User: The target is the DNA-binding transcriptional regulator YdaS (Cro superfamily) from Hyphomicrobiales.

Target sequence: MNVVLAFALRKAGGRIALAKKLNISPQAISQWREVPVHRVLEIERITGLSRSDLRPDIYPPHDDPRSVA

Starting minibinder: SLEEEIEEAEDLIKEAEKNKDESKFDEMMMKTIKLIMRIPDPEIEEAFERFMEKLEHTEDEINNLIEFLKEMLKILKKKLKKKKKKKN

Here is the predicted structure of the unmutated complex.
């Protein structure tokens, strides 16, 4: 799994906590290499990490004062 | 450039040591993550995984981040040394 996904998991309270919030198994999360495209906005809501931080390849970075460059 | 990434890592270490304010951990972590993502390196990614696992067992998050940043800095300097040898 990539580094931003690992941090998103911590922000959510861990793999089990995120799995509960997403209504999926913790095992499903264990297979992720990166935040899945269809989960980005939901994980943004859960963790507070911006969609452009979670998947910059899909969501271009924004000029956000809270986004430290 | 690798030199710029090394300077940025050094600046992050200085900022973290200066404040040691746990309320700044998330901000410092995102800066660290953005740096890692610019330098895809399996050794750095493995070190980051070990650091993240260690965080589950500590409340001293800033000091653990500093330890990781120093380890990453060593890896980056090793890469720079190897890059300079190939230019000769």
């Amino acid at each position: 799994m990539n580094v931003v996904l690992a941090f998103a998991l911590r922000k959510a309270g861990g793999r089990i906590a995120l799995a509960k919030k997403l209504n999926i198994s913790p095992q499903a999360i264990s297979q992720w290499r990166e935040v899945p495209v269809h989960r980005v906005l939901e994980i943004e809501r859960i963790t507070g990490l911006s969609r452009s931080d979670l998947r910059p390849d899909i969501y271009p970075p924004h000029d956000d004062p809270r986004s430290v460059a | 450039s690798l030199e710029e990434e090394i300077e940025e890592a050094e600046d992050l270490i200085k900022e973290a040591e200066k404040n040691k304010d746990e309320s700044k951990f998330d901000e410092m972590m995102m800066k660290t993550i953005k740096l890692i993502m610019r330098i895809p390196d399996p050794e750095i990614e493995e070190a980051f995984e070990r650091f993240m696992e260690k965080l589950e067992h500590t409340e001293d998050e800033i000091n653990n981040l500093i330890e990781f940043l120093k380890e990453m800095l060593k890896i980056l300097k090793k890469k720079l040394k190897k890059k300079k040898k190939k230019k000769n």

All structures and effects here come from computation, not from experiment.

Does F25L+E27Q+I33Q in the binder damage the interface?

Expert: Yes, predicted binding suffers badly. In the starting design, binder I33 sits against target V3, V4 and F7, F25 grazes target F7 and R10, and E27 has no lasting contact. The variant cannot be placed reliably, so its contacts are unknown. A polar glutamine facing that hydrophobic patch is a plausible cause, though three mutations arrive together.

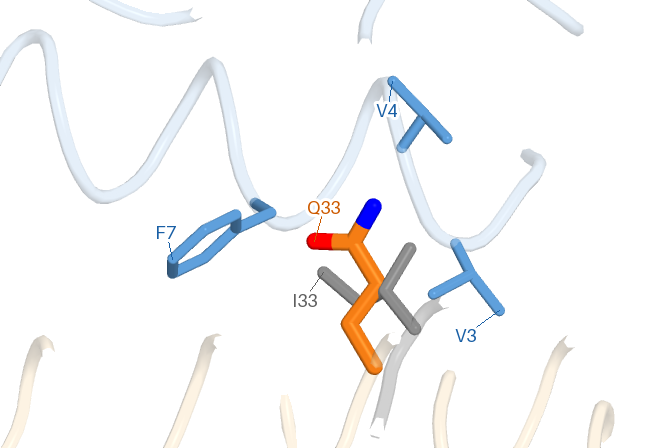
I33Q beside target V3, V4 and F7, with the old side chain gray, the new one orange and target residues blue. Throughout, dashed lines are the polar contacts of just the one model drawn; the description keeps to bonds found in a majority of the models.

User: Would you expect D26Y+L55A+E56D to destabilise the complex?

Expert: Yes, the complex is predicted to be less stable. Binder Y26 keeps target F7 and reaches target L49, but gives up the salt bridge D26 makes with target K11. The shorter A55 and D56 lose touch with target R10, and binder K34 loses its bridge to target D53. The missing charge pairs may outweigh the new packing.

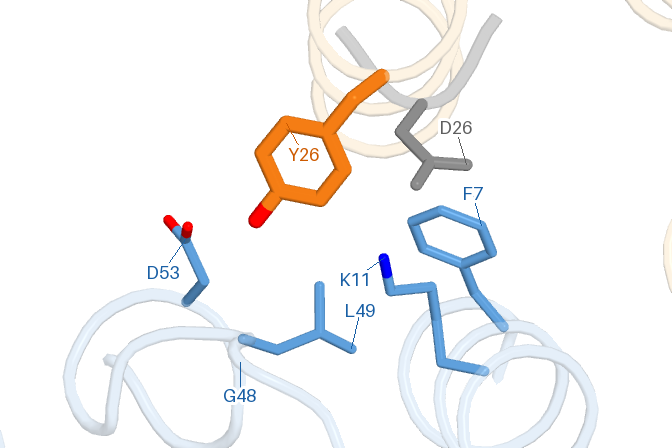
D26Y with target F7, K11, L49 and D53.

User: How does M52D+L55A compare with the current lead in affinity?

Expert: It is predicted to fall far short of the lead, still the starting design. Binder M52 and L55, on helix 3, both lie against target R10, while their replacements only brush it. D52 forms no salt bridge despite its charge, which suggests that long nonpolar side chains suit this side of the arginine better.

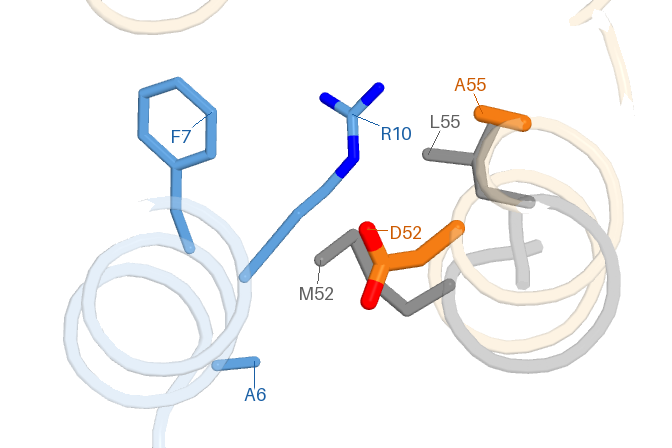
M52D+L55A with target A6, F7 and R10.

User: Does E27P+M37R+N64T harm the interface?

Expert: No, binding is predicted to hold about level, and the lead stays. Binder M37 touches target V3, whereas R37 hydrogen-bonds to the backbone of target D53 and rests on P56. Binder positions 27 and 64 have no lasting contact before or after. A proline within helix 2 could be cancelling a gain from the arginine.

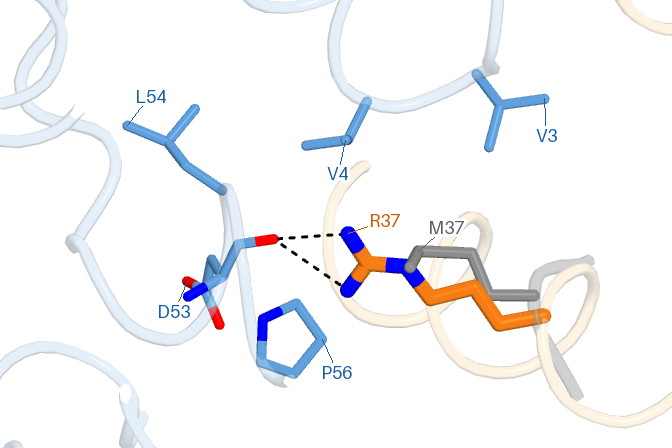
M37R with target V3, D53 and P56.

User: Would E8A+M37R destabilise the complex?

Expert: No, the modelled complex is stabilised, and this becomes the current lead. Binder R37 trades methionine's contact with target V3 for packing against V4 and P56 and hydrogen bonds to the D53 and L54 backbone. Arginine suits such a site, with a long stem for packing and a tip that donates to carbonyls. Binder position 8 stays off the target, so M37R is the likelier contributor, although it is not isolated.

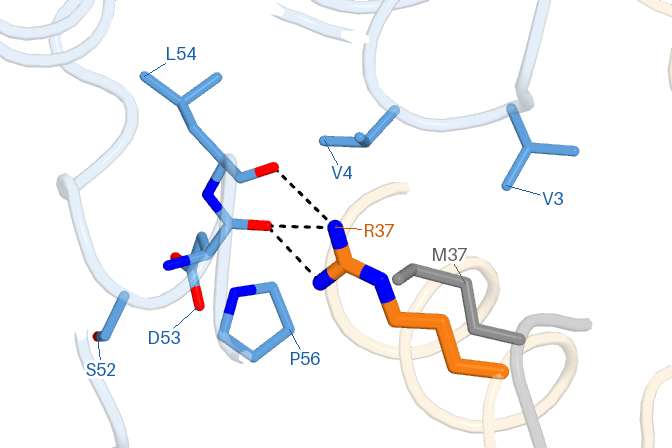
M37R with target V4, D53, L54 and P56.

User: How does the affinity of M29V+E49L compare with the current lead's?

Expert: It is predicted to outperform the lead, and both mutations carry forward. Binder V29 keeps methionine's contact with target F7. Binder position 49, previously out of contact, now grazes target M1, N2 and A6. Nearby, binder E45 gains target V3, and M52 moves from target R10 to F7. A snugger fit around the hydrophobic patch may be the reason, but neither mutation can take sole credit.

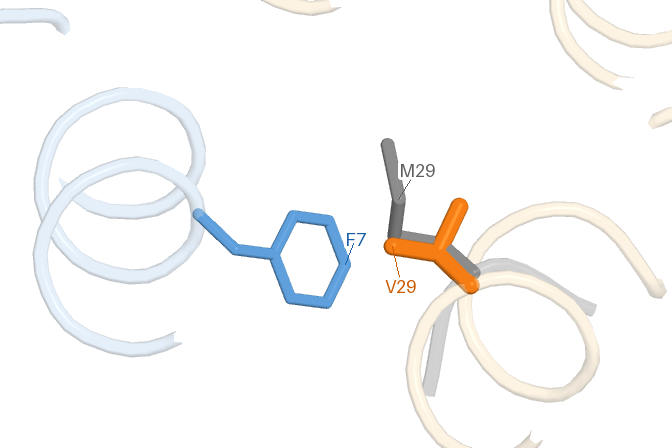
M29V with target F7.

User: Does I36R+E45D damage the interface?

Expert: Yes, computed binding suffers greatly. Binder position 36 skims target V3 with either side chain, and D45 touches V3 as E45 does. The only contact lost is between binder R37 and target V4, so the contacts explain little. A positive charge beside the nonpolar V3 may be unfavorable.

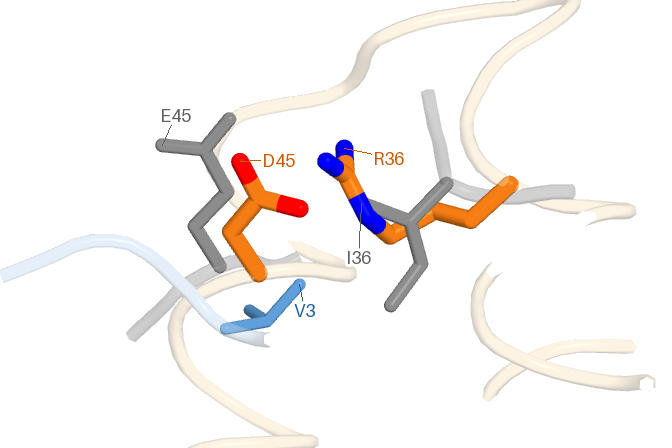
I36R+E45D with target V3.

User: Would you expect D26P+I33F to make the complex less stable?

Expert: Yes, it is predicted to be far less stable. Binder P26 loses aspartate's contacts with target F7 and K11, including the salt bridge, and proline can strain a helix. Binder F33 keeps target V3, V4 and F7 and extends to target L49 and D53, while binder M30 loses D53. The ring may crowd its neighbours even as it touches more of the target.

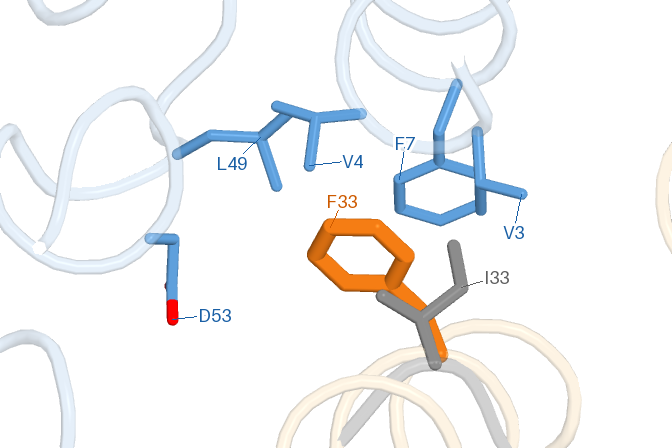
I33F with target V3, V4, F7, L49 and D53, the old binder laid onto the new pose.

User: Where does I33V+R37M+E61Q stand against the current lead in affinity?

Expert: Its predicted affinity is much lower. Binder V33, a carbon smaller than isoleucine, keeps target V3 and V4 but misses F7. M37 retains packing with target V4 and P56 but cannot make arginine's bond to the D53 backbone. Q61 reduces the salt bridge with target R10 to a hydrogen bond. Each loss could contribute.

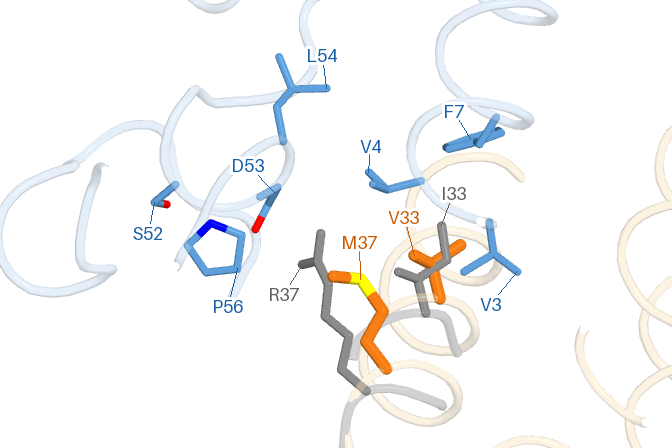
I33V+R37M with target V3, V4, F7, D53 and P56.

User: Is R37H+F48L damaging to the interface?

Expert: Yes, binding is expected to suffer severely. In the lead, binder R37 engages target V4, P56 and the D53 backbone, and binder F48 covers target V3. No trustworthy arrangement emerges for the variant. Both replacements have less reach, but that explanation remains a guess.

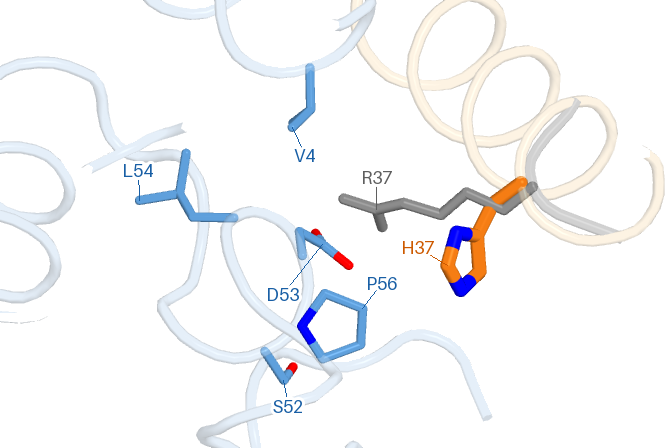
R37H with target V4, D53 and P56, the variant laid onto the earlier design's pose.

User: Would E45Q+E56F destabilise the complex?

Expert: Yes, strong destabilisation is predicted. Binder E56 only grazes target R10, whereas F56 lies against V3, A6, F7 and R10 and bonds to R10 through its own backbone. However, the binder shifts: Q45 leaves target V3, I33 loses target F7, and R37 loses target V4 and the D53 backbone. The new ring seems to gain its contacts at the expense of helix 2.

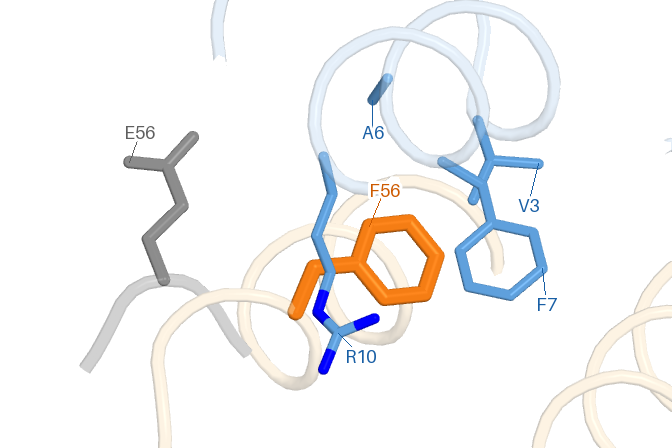
E56F with target V3, A6, F7 and R10, the old binder laid onto the new pose.

User: How does K34W+R37N+L55Y compare with the current lead in affinity?

Expert: It falls far below the lead in the predictions. Binder W34 replaces the salt bridge to target D53 with glancing contacts at D53 and P61. N37 gives up arginine's packing and backbone bond, merely brushing target V3, and Y55 leaves target R10. All three positions lose their hold, and the aromatic bulk apparently offers little in return.

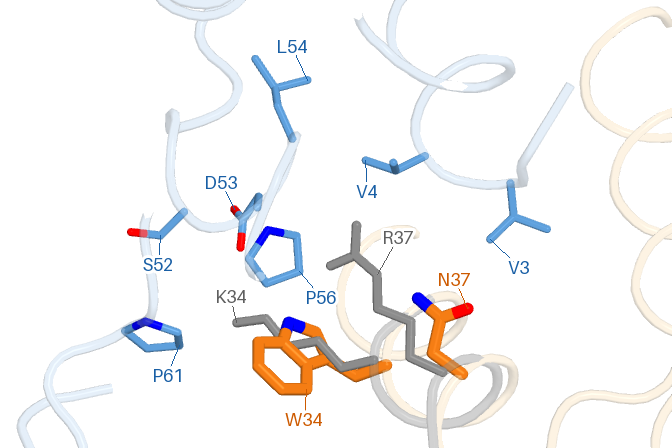
K34W+R37N with target V3, V4, D53, P56 and P61.

User: Does D26F+I33V hurt the interface?

Expert: Yes, predicted binding drops sharply. Binder F26 still lies against target F7 and K11 but has no charge to pair with the lysine. V33 again fails to reach target F7. Either loss could matter, and this trial cannot separate them.

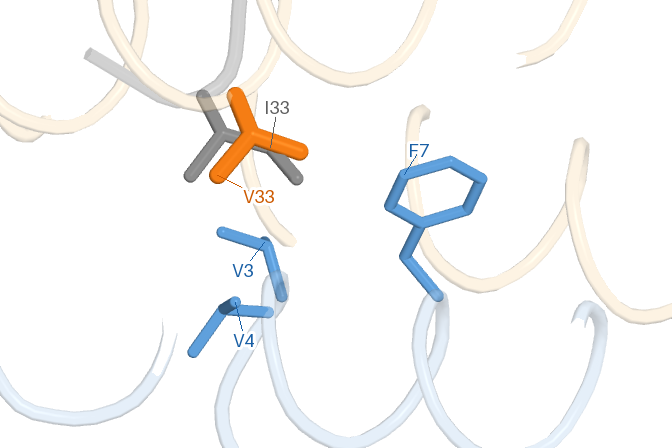
I33V with target V3, V4 and F7.

User: Do you expect F48L+E61D to destabilise the complex?

Expert: Yes, the modelled complex is much less stable. Binder D61 keeps glutamate's charge but loses the salt bridge to target R10, presumably because it is too short. L48 touches target V3 as phenylalanine does, yet binder I33 and R37 lose target V4, and E45 loses target V3. Even conservative mutations can apparently loosen the surrounding fit.

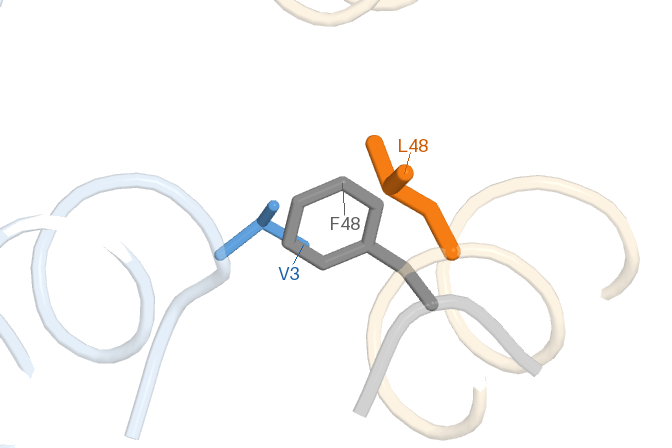
F48L with target V3.

User: How does D26E+I33W measure up to the current lead in affinity?

Expert: It is predicted to be far weaker. In the lead, binder D26 pairs with target K11, and I33 fits among target V3, V4 and F7. The variant's placement is too uncertain to give contacts. Tryptophan may be too large for that site, though D26E could also contribute.

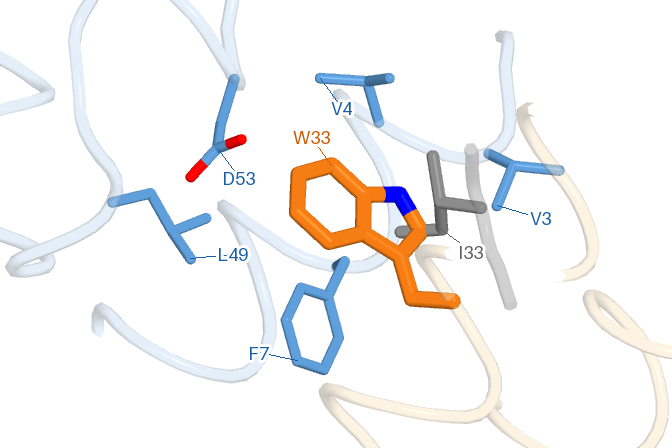
I33W with target V3, V4, F7, L49 and D53.

User: Does K34R+P40G+K81A damage the interface?

Expert: No, it is predicted to benefit binding, and all three mutations join the current lead. Binder R34 keeps lysine's salt bridge to target D53, while position 40 in a loop and position 81 in helix 4 stay off the target. Binder L49 gains target V3 and M52 regains target R10, although R37 loses target V4. Arginine's broader charged tip or a more flexible loop might improve the seating, but the contacts do not settle which.

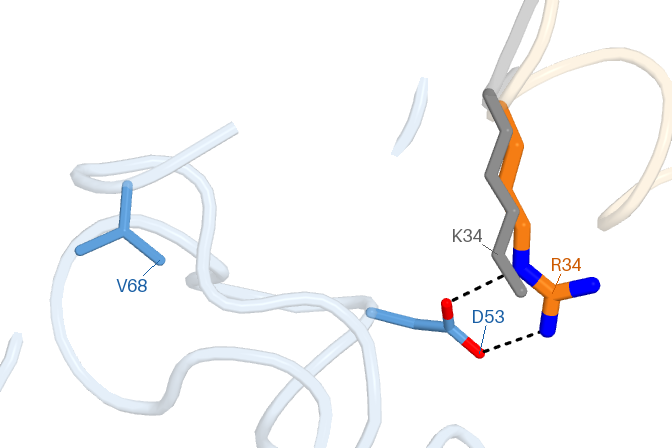
K34R with target D53 and V68.

User: Would D26E+R37H+E45R make the complex less stable?

Expert: Yes, computed stability falls steeply. Binder H37 stays against target P56 but loses arginine's hydrogen bond to the D53 backbone. E26 preserves the contact with target F7 and the bridge to K11, and R45 still touches target V3. The missing bond is the visible change, though the longer acid or the charge reversal may also cost something.

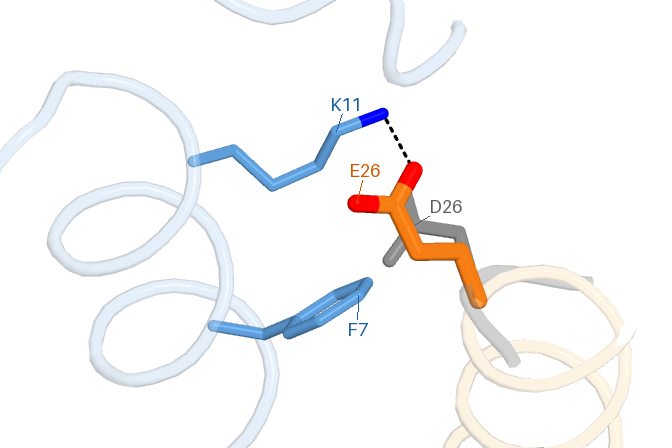
D26E with target F7 and K11.

User: How does R34K+I36Y+E61Q compare with the current lead in affinity?

Expert: Its expected affinity is far lower. Binder K34 still pairs with target D53, and Y36 touches target V3 as isoleucine does. Q61 again turns the salt bridge with target R10 into a hydrogen bond, while binder M52 loses R10 and E45 loses target V3. A looser hold on R10 is a plausible cause, perhaps alongside tyrosine's bulk and the return to lysine.

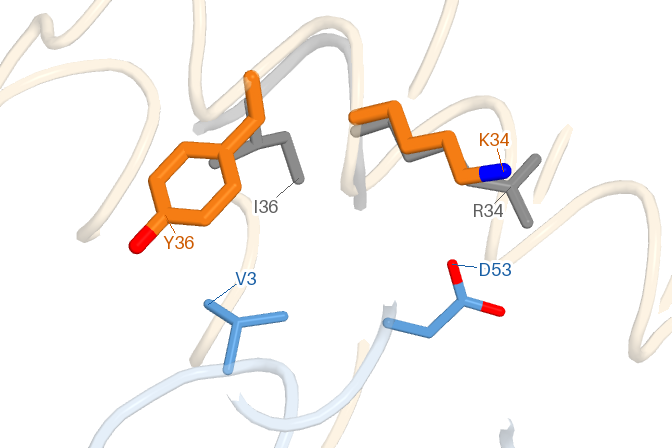
R34K+I36Y with target V3 and D53.

User: Does D26E+L49Q harm the interface?

Expert: Yes, predicted binding suffers heavily. Binder Q49 exchanges leucine's packing against target V3 for a hydrogen bond to the backbone of target M1, which may be a poor trade at a mobile chain end. E26 keeps aspartate's contacts with target F7 and K11. Still, every variant carrying D26E fares much worse, so it cannot be assumed harmless.

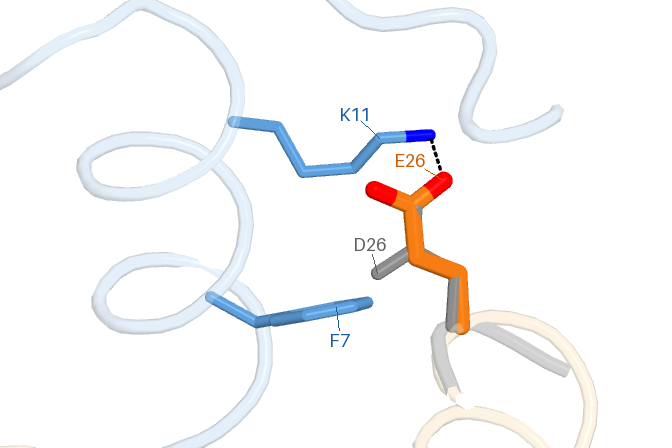
D26E beside target F7 and K11.

User: Which design is best overall?

Expert: The design carrying E8A+M29V+K34R+M37R+P40G+E49L+K81A is predicted to bind far better than the start, with a confidently modelled interface.

Final sequence: SLEEEIEAAEDLIKEAEKNKDESKFDEMVMKTIRLIRRIGDPEIEEAFLRFMEKLEHTEDEINNLIEFLKEMLKILKKKLAKKKKKKN

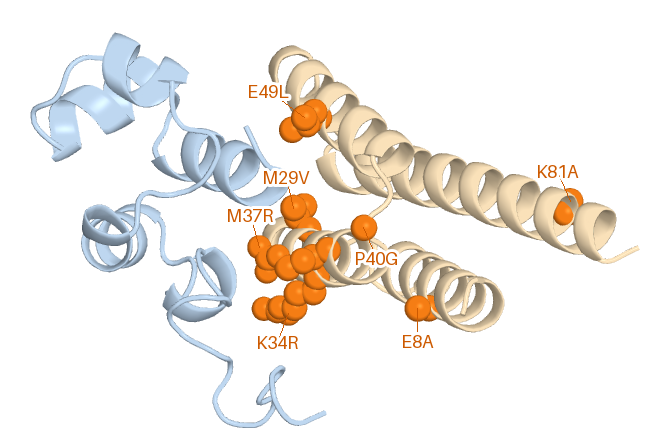
The whole final complex, with the target pale blue, the binder pale orange and side chains that differ from the start as orange spheres.

User: What does this target want from a binder?

Expert: The predictions favor a hydrophobic centre over target V3, V4 and F7. Binder I33 touches all three, and variants with a smaller, polar or aromatic residue there all fare much worse. Around it, binder V29, M30 and M52 cover target F7, while binder I36, F48, L49 and E45 surround target V3.

At the rim, they favor complementary charges of suitable length: binder D26 for target K11, R34 for target D53, and E61 for target R10, which binder M52 and L55 also flank. Arginine is preferred at binder position 37, where it reaches the backbone of target D53 and rests on P56.

They disfavor neutralising those salt bridges, shortening the side chains around target R10, swapping nonpolar residues near target V3 for ones that gain no comparable hold, and adding aromatic bulk that displaces existing contacts. Because every trial combines mutations, each preference at a single position remains an inference.